Scientist: Which surface of the target, a cystatin domain-containing protein from a flowering plant, does this nanobody cover?

Target: MAFSASFSRSFSLLVIFSFLSLRFSSALRPGGRSAIPNVKSNTEVQDLGKFCVEKYNQVHDSRLVFSEVVQGERQVVSGMKYYLLIEAKDGDVLKKFDAVVVVQAWRHSKQMLSFSPSTD

Starting nanobody: QVKLEESGGGLVQAGRSLRLSCAASEHTLSKYSMGWFRQAPGKERESVAVIFRIDDGTSYADSVKGRFTISRDNAKKTLYLQMNSLKPEDTAVYYCAADTKQTLLFDSWGQGTQVTVSS

Predicted complex (target, then binder):
Amino acid sequence: MAFSASFSRSFSLLVIFSFLSLRFSSALRPGGRSAIPNVKSNTEVQDLGKFCVEKYNQVHDSRLVFSEVVQGERQVVSGMKYYLLIEAKDGDVLKKFDAVVVVQAWRHSKQMLSFSPSTD
Amino acid sequence: QVKLEESGGGLVQAGRSLRLSCAASEHTLSKYSMGWFRQAPGKERESVAVIFRIDDGTSYADSVKGRFTISRDNAKKTLYLQMNSLKPEDTAVYYCAADTKQTLLFDSWGQGTQVTVSS
Repeated sequence: MAFSASFSRSFSLLVIFSFLSLRFSSALRPGGRSAIPNVKSNTEVQDLGKFCVEKYNQVHDSRLVFSEVVQGERQVVSGMKYYLLIEAKDGDVLKKFDAVVVVQAWRHSKQMLSFSPSTD
Repeated sequence: QVKLEESGGGLVQAGRSLRLSCAASEHTLSKYSMGWFRQAPGKERESVAVIFRIDDGTSYADSVKGRFTISRDNAKKTLYLQMNSLKPEDTAVYYCAADTKQTLLFDSWGQGTQVTVSS
């Protein structure tokens, strides 16, 4: 007995709609956050993620080892605000962290606003 | 660093359009993230629109979304800002900038062009 193609399409549409709903929720945030495509090959964003891990280690006397930025969003403010999902090793364990960092080019400034374990 | 030269500014009535151009004399624009920034009298400089090198993705300040469009023509080595439905609040000096070192700190800047929007 096989489920109909209509059932499979309906399930796929629900998953796609859920992703679209998450995207719409992000787009409804103040300042218009948008996803960063191809983040894993984006050397500038990877370097920004590395900066966040290094800054966290410095402030908290920690020894996380940066692995990669796996997802990110960006938002125009007075500069550019980045919301990054970062993988880093804590000892031998790969963990995920949420970081927020603001870059203001005219001030030569990168300021990490937050860095915390990802709960999702 | 690259040499950047803005043009197309001026005095314009509210509700009208202007197109700003930024000429780069020596480098392929698609290699760089580039942006338009502005500074109104007595205010801090702010980002207006950015086009990213990796994906040609664009980001806009909320105050200009739907009215302004950033684009580039690599053959002409020119970055554009199409500004529609201009408001007096858009009055500022507009700067073109490029991130030639891929640091996101935008190391190359033009001299700026004045845009004045009258009622």

Colleague: It spans the start of the target's helix around Glu44, the strands and loop from Arg74 to Tyr82, and the stretch from Val103 to Lys110. Numbering is sequential along each chain, with no antibody scheme. The structures and the outcomes judged from their interfaces are all computed, not measured.

Scientist: Take a nanobody mutant with leucine in place of Val50, methionine in place of Asp99 and tyrosine in place of Leu105. The originals sit against the target's Met80, near its like-charged Glu44, and against its His108 and Lys110, respectively.

Colleague: Predicted affinity falls sharply, and no reliable pose emerges. Any relief of charge repulsion is apparently outweighed, though by what is unclear.

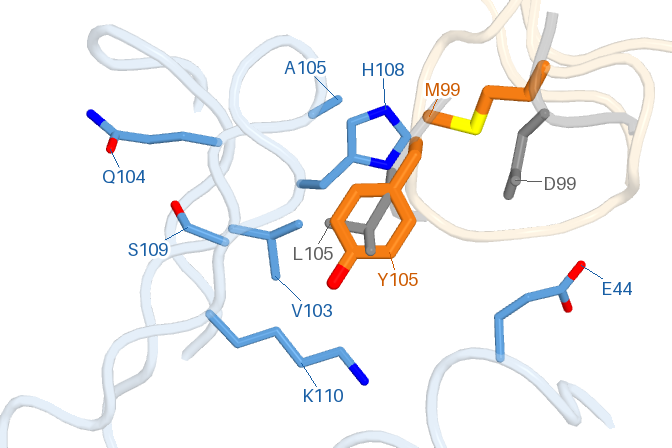
Binder Tyr105 and Met99 with target residues including Glu44, His108 and Lys110; in close-ups, old side chains are gray, new ones orange and target residues blue. The close-ups each come from a single predicted structure, whose polar contacts are dashed; the description keeps to bonds found in a majority of the models.

Scientist: What about histidine in place of Ile54, which touches the target's Asn42, with tryptophan in place of Leu105?

Colleague: Predicted affinity holds about level, so the baseline remains the starting design. Trp105 spreads over the target's Val103, Ala105 and His108 through Lys110, while His54 finds no lasting partner. Gain and loss may cancel.

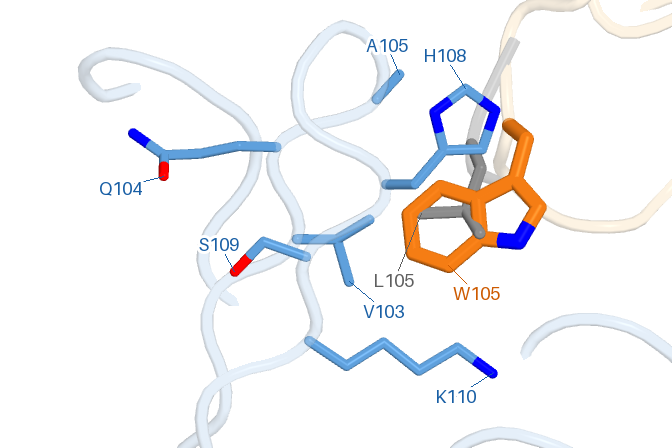
Tryptophan at binder position 105, beside target Val103, His108 and Lys110.

Scientist: Suppose we put threonine in place of Ser33, glycine in place of Asp56 and leucine in place of Gln102. Ser33 grazes the target's Glu44, Gln102 rests against it, and Asp56 has no stable contact.

Colleague: Predicted affinity rises, and all three mutations enter the baseline. Their contacts hardly change, and the binder's Phe52 leaves the target's Met80, so contacts don't explain the gain.

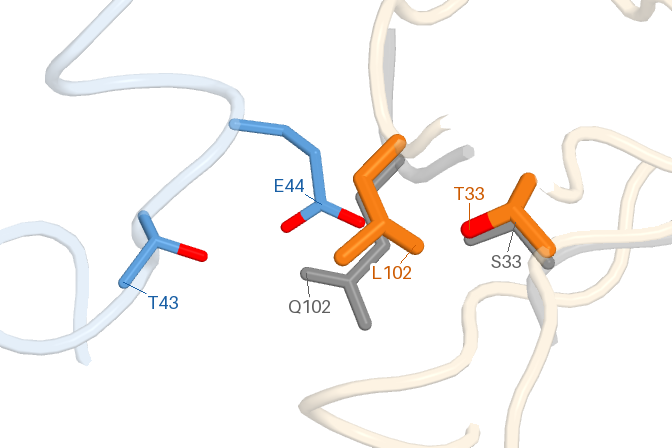
Binder Leu102 and Thr33 near target Thr43 and Glu44.

Scientist: In CDR2, Arg53 hydrogen-bonds to the target's Thr43 and forms a salt bridge with its Glu44. How does histidine in place of Arg53 fare, with phenylalanine in place of Ile54?

Colleague: Here predicted affinity falls. Phe54 reaches the target's Ser41, Asn42 and Glu44, but His53 loses hold. Histidine is shorter and mostly uncharged, and the extra packing probably cannot replace the salt bridge.

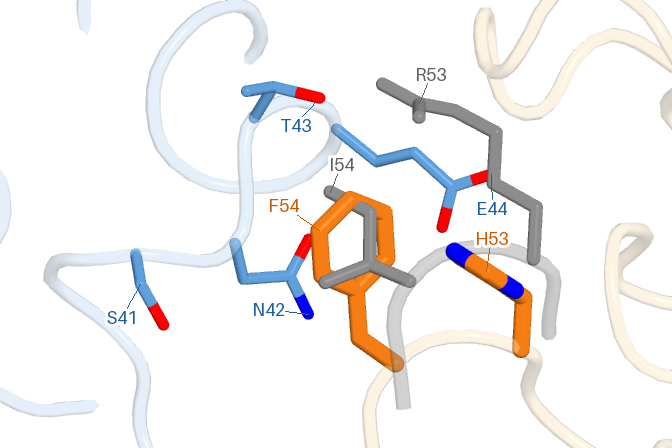
Binder Phe54 and His53 beside target Ser41 through Glu44.

Scientist: And leucine in place of Phe52, which lies against the target's Arg74, plus phenylalanine in place of Leu105, beside its His108 through Lys110?

Colleague: A steep fall in predicted affinity follows, with no dependable pose. Losing an aromatic ring against arginine could matter, and size alone seems a poor explanation at 105, where tryptophan fits.

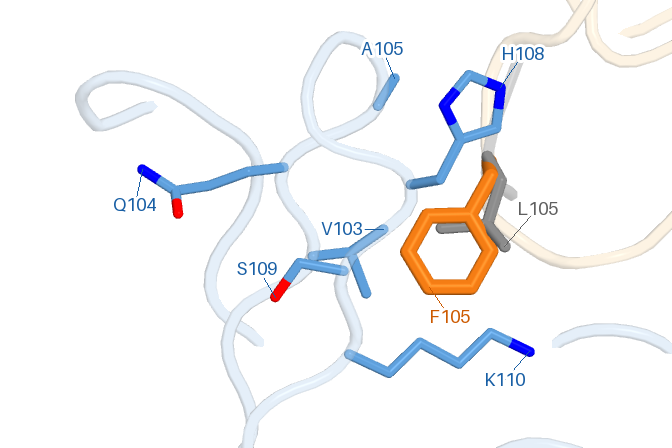
Phenylalanine at binder position 105, laid onto the baseline pose near target His108 through Lys110.

Scientist: Asp55 touches the target's Pro37 and forms a salt bridge with its Arg74, while the binder's Phe106 rests on target Ala105. What happens with glycine in place of Asp55 and asparagine in place of Phe106?

Colleague: Predicted affinity falls a long way, and the nanobody settles differently. Gly55 just brushes the target's Tyr83 and Val100, and Asn106 its Ser26. Removing a charge pair and a hydrophobic contact together plausibly unseats it.

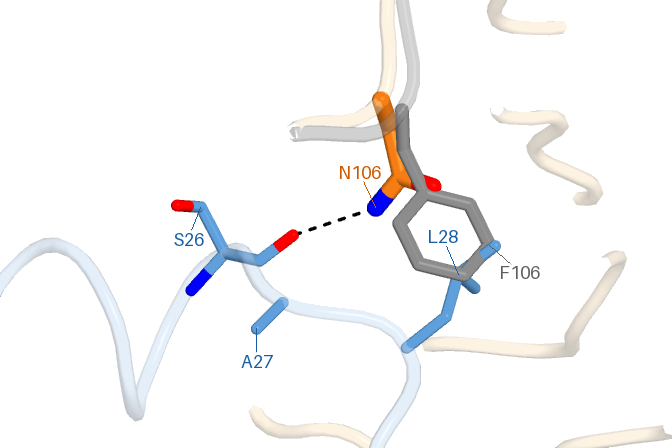
Asparagine at binder position 106 near target Ser26 through Leu28, with the old binder laid onto the new pose.

Scientist: Consider isoleucine in place of Thr33 and tyrosine in place of Gly57. The originals only skim the target's Glu44 and Arg74, respectively.

Colleague: The mutant has no convincing pose, and predicted affinity falls heavily. Perhaps space is tight, or CDR2 needs glycine's backbone freedom.

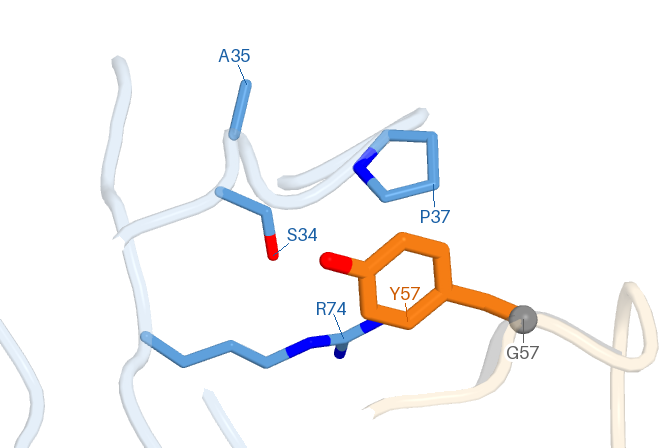
Tyrosine at binder position 57, laid onto the baseline pose near target Pro37 and Arg74.

Scientist: What of lysine in place of Arg53, the partner of target Thr43 and Glu44, with tryptophan in place of Ile54, next to target Asn42?

Colleague: Predicted affinity falls. Lys53 keeps the salt bridge but loses arginine's hydrogen bond and packing, while Trp54 touches the target's Ile36, Asn42, Glu44 and Val45. Charge alone may not suffice, or the large ring may carry a cost.

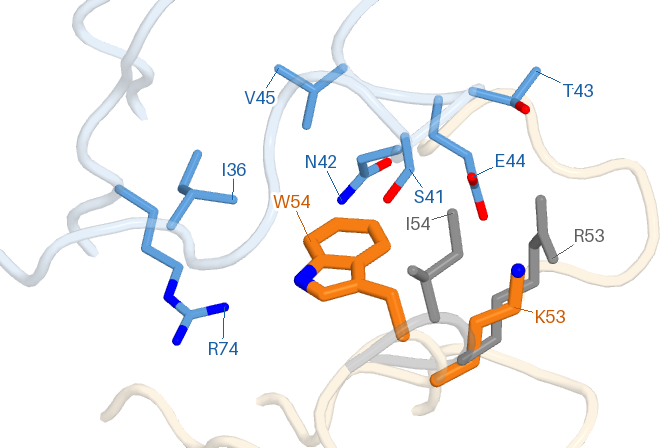
Binder Trp54 and Lys53 with target residues including Ile36, Asn42 and Glu44.

Scientist: Now take phenylalanine in place of Ser59, tyrosine in place of Thr103 and phenylalanine in place of Leu105. Ser59 lightly touches the target's Ser34, Arg74, Val76 and Met80. Thr103 has a backbone hydrogen bond with target Lys110, which Leu105 also contacts.

Colleague: That brings a large fall in predicted affinity and no trustworthy pose. The added rings may crowd the interface, particularly at 59, which has target residues all around.

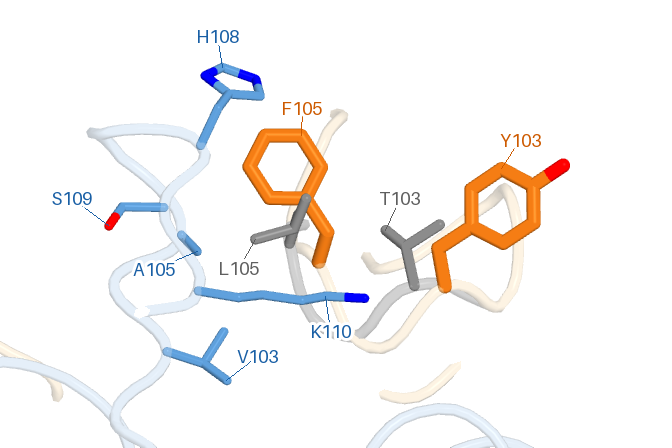
Binder Phe105 and Tyr103, laid onto the baseline pose near target His108 through Lys110.

Scientist: How about lysine in place of Phe52, leucine in place of Gly57 and arginine in place of Asp99? The first two neighbor the target's Arg74, and Asp99 its Glu44.

Colleague: Predicted affinity falls drastically, leaving the pose uncertain. Arg99 could in principle pair with that glutamate, but Lys52 would put a positive charge beside the target's arginine.

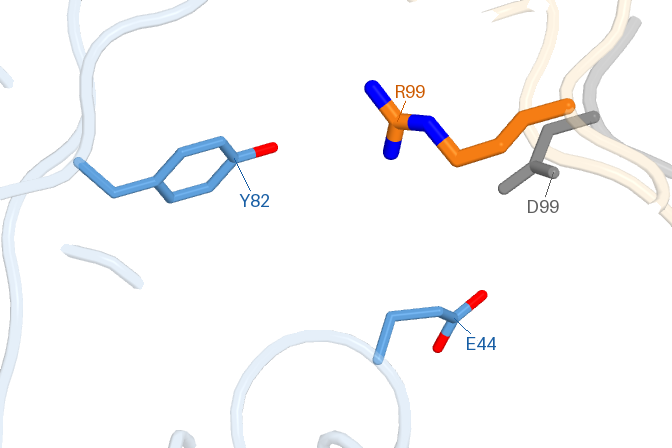
Arginine at binder position 99, laid onto the baseline pose near target Glu44 and Tyr82.

Scientist: Say we have leucine in place of Arg53, isoleucine in place of Ser59 and isoleucine in place of Leu102. Arg53 and Leu102 both meet the target's Glu44, and Ser59 sits by its Val76.

Colleague: Predicted affinity falls far below the baseline, without a credible pose. Leucine cannot form the salt bridge, a likely contributor.

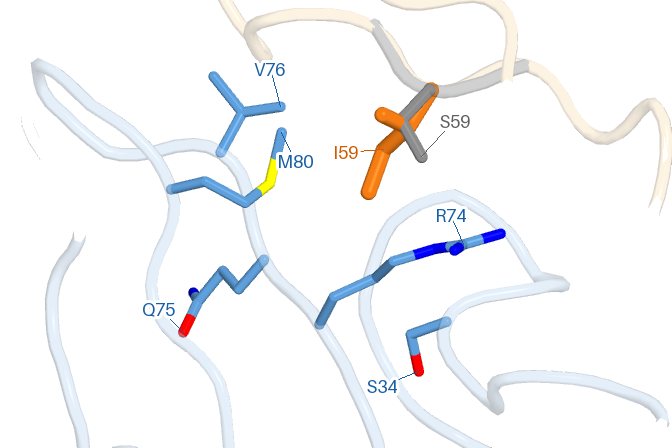
Isoleucine at binder position 59, near target Ser34, Arg74, Val76 and Met80.

Scientist: Leu104 lies against the target's Glu44 and Tyr82. What about phenylalanine in place of Leu104, tyrosine in place of Arg53, and valine in place of Ile54, by target Asn42?

Colleague: No pose is well supported, and predicted affinity falls steeply. Position 53 again loses its charge, and Phe104 may fit poorly between helix and strand.

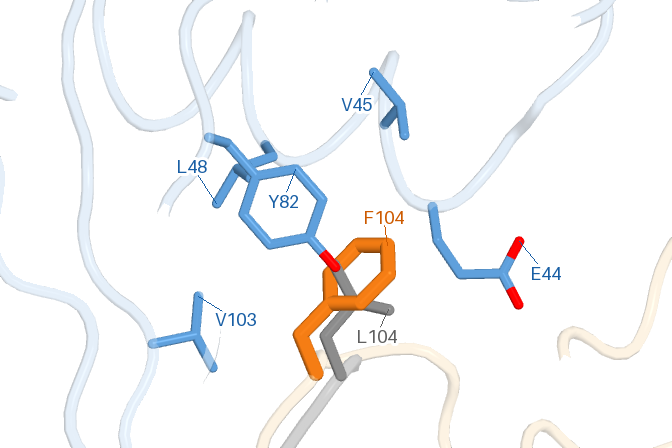
Phenylalanine at binder position 104, laid onto the baseline pose near target Glu44, Leu48 and Tyr82.

Scientist: In CDR3, take tyrosine in place of Leu102, which contacts the target's Glu44, and aspartate in place of Thr103, whose backbone bonds to its Lys110.

Colleague: Predicted affinity rises, and both join the baseline. Tyr102 only grazes the glutamate, and Asp103 keeps the backbone bond. The binder's Phe52 regains target Met80, though its Arg53 loses the bond to target Thr43. Aspartate's negative charge may suit the nearby lysine, but no salt bridge appears and neither mutation is isolated.

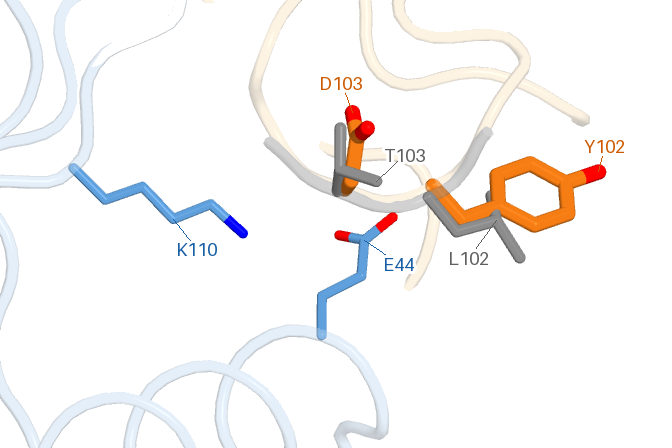
Binder Asp103 and Tyr102 with target Glu44 and Lys110.

Scientist: And glycine in place of Ser59, by the target's Val76 and Met80, with valine in place of Leu105, against its His108 and Lys110?

Colleague: This gives a fall in predicted affinity. Gly59 skims only Val76, and Val105 touches the target's Ala105 and His108 but misses Lys110. The binder's Glu44 also loses a hydrogen bond to target Trp106, and its Ser47 and Val50 lose packing on target Gly79 and Met80. Smaller side chains may loosen the whole fit.

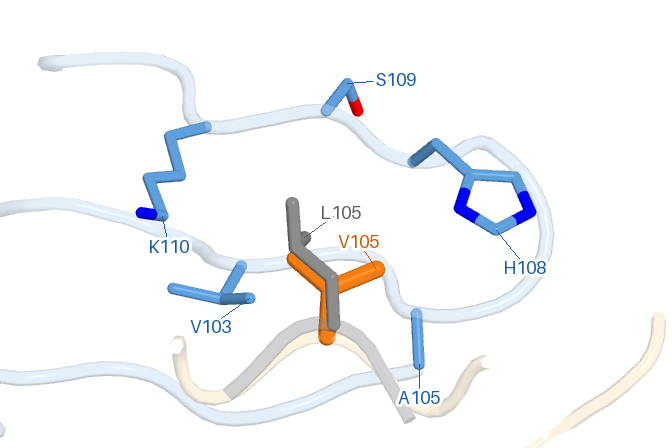
Valine at binder position 105, beside target Ala105, His108 and Lys110.

Scientist: Suppose we use glutamate in place of Tyr102, glycine in place of Asp103 and phenylalanine in place of Leu104. The originals meet the target's Glu44, its Lys110, and its Glu44 and Tyr82, respectively.

Colleague: Predicted affinity falls sharply, with no reliable placement. Glu102 could repel the target's glutamate, and glycine may make CDR3 too flexible.

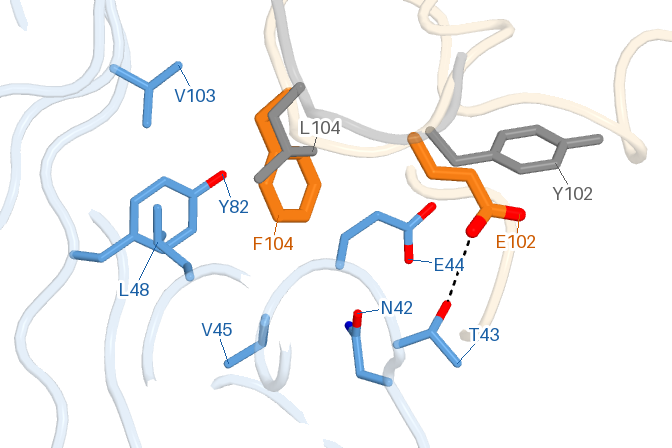
Binder Phe104 and Glu102 with target residues including Glu44, Leu48 and Tyr82.

Scientist: What about isoleucine in place of Thr33, isoleucine in place of Phe52 and tyrosine in place of Phe106? Thr33 brushes the target's Glu44, Phe52 covers its Arg74 and Met80, and Phe106 touches its Ala105.

Colleague: The pose becomes uncertain as predicted affinity falls a long way. Position 52 again loses its flat ring, which may matter, although Ile33 also appears in an earlier poorly scoring mutant.

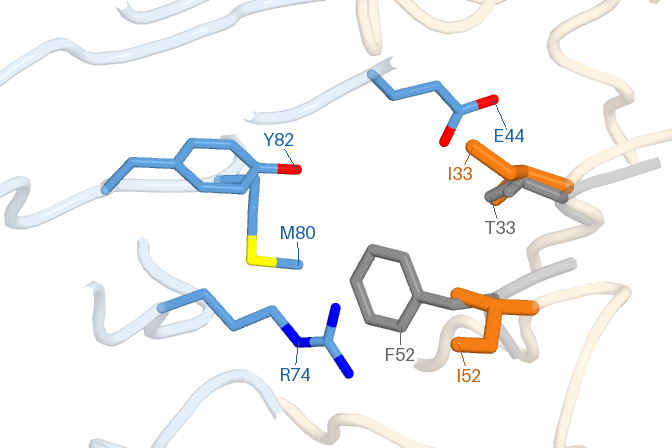
Binder Ile52 and Ile33, laid onto the baseline pose near target Glu44, Arg74 and Met80.

Scientist: Take leucine in place of Ile54, arginine in place of Gly57 and tryptophan in place of Phe106. These sit by the target's Asn42 and Glu44, its Arg74, and its Ala105, respectively.

Colleague: There is a large fall in predicted affinity, and no clear pose. Arg57 might repel the target's Arg74, though every mutant replacing Gly57 fares badly whatever the charge.

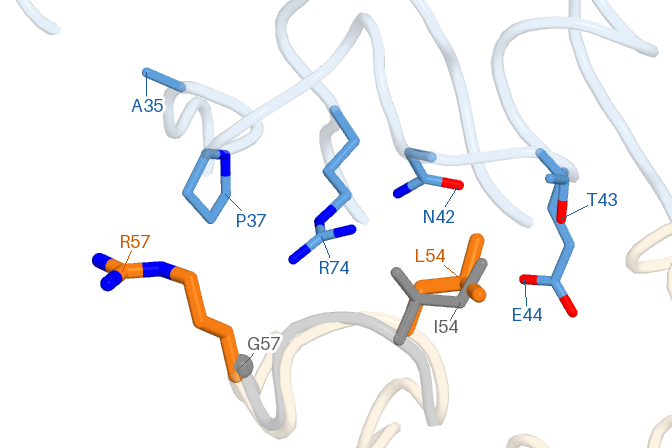
Binder Leu54 and Arg57, laid onto the baseline pose near target Pro37, Asn42 and Arg74.

Scientist: Which design comes out best overall?

Colleague: The one carrying Thr33, Gly56, Tyr102 and Asp103. Its predicted affinity is far above the start's, and confidence in its interface is moderate.

Final nanobody: QVKLEESGGGLVQAGRSLRLSCAASEHTLSKYTMGWFRQAPGKERESVAVIFRIDGGTSYADSVKGRFTISRDNAKKTLYLQMNSLKPEDTAVYYCAADTKYDLLFDSWGQGTQVTVSS

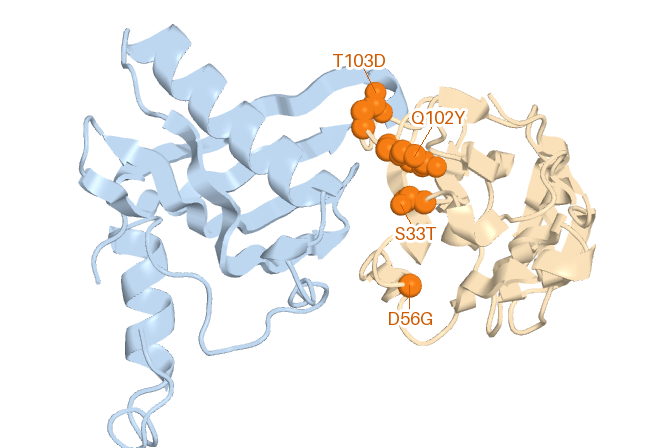
The final complex, with the target pale blue, the binder pale orange and side chains that differ from the start as orange spheres.

Scientist: So what does this target want from a binder?

Colleague: The predictions favor complementary charges in CDR2: Arg53 for the target's Glu44 and Asp55 for its Arg74, with aromatic Phe52 over its Arg74 and Met80. In CDR3 they favor hydrophobic Leu104, Leu105 and Phe106, against the target's Tyr82, His108 and Ala105, respectively, preceded by Tyr102 and Asp103. The framework's Phe37, Glu44 and Arg45 meet target Trp106, and its Ser47 bonds backbone to backbone with target Ser78, though no mutant tests these.

They argue against replacing the binder's Arg53 or Phe52, enlarging its Gly57 or Ser59, shrinking its Leu105, or adding like charges beside the target's Glu44 and Arg74. Since mutations always come in groups, each preference is an inference, and extra contacts alone do not ensure higher predicted affinity.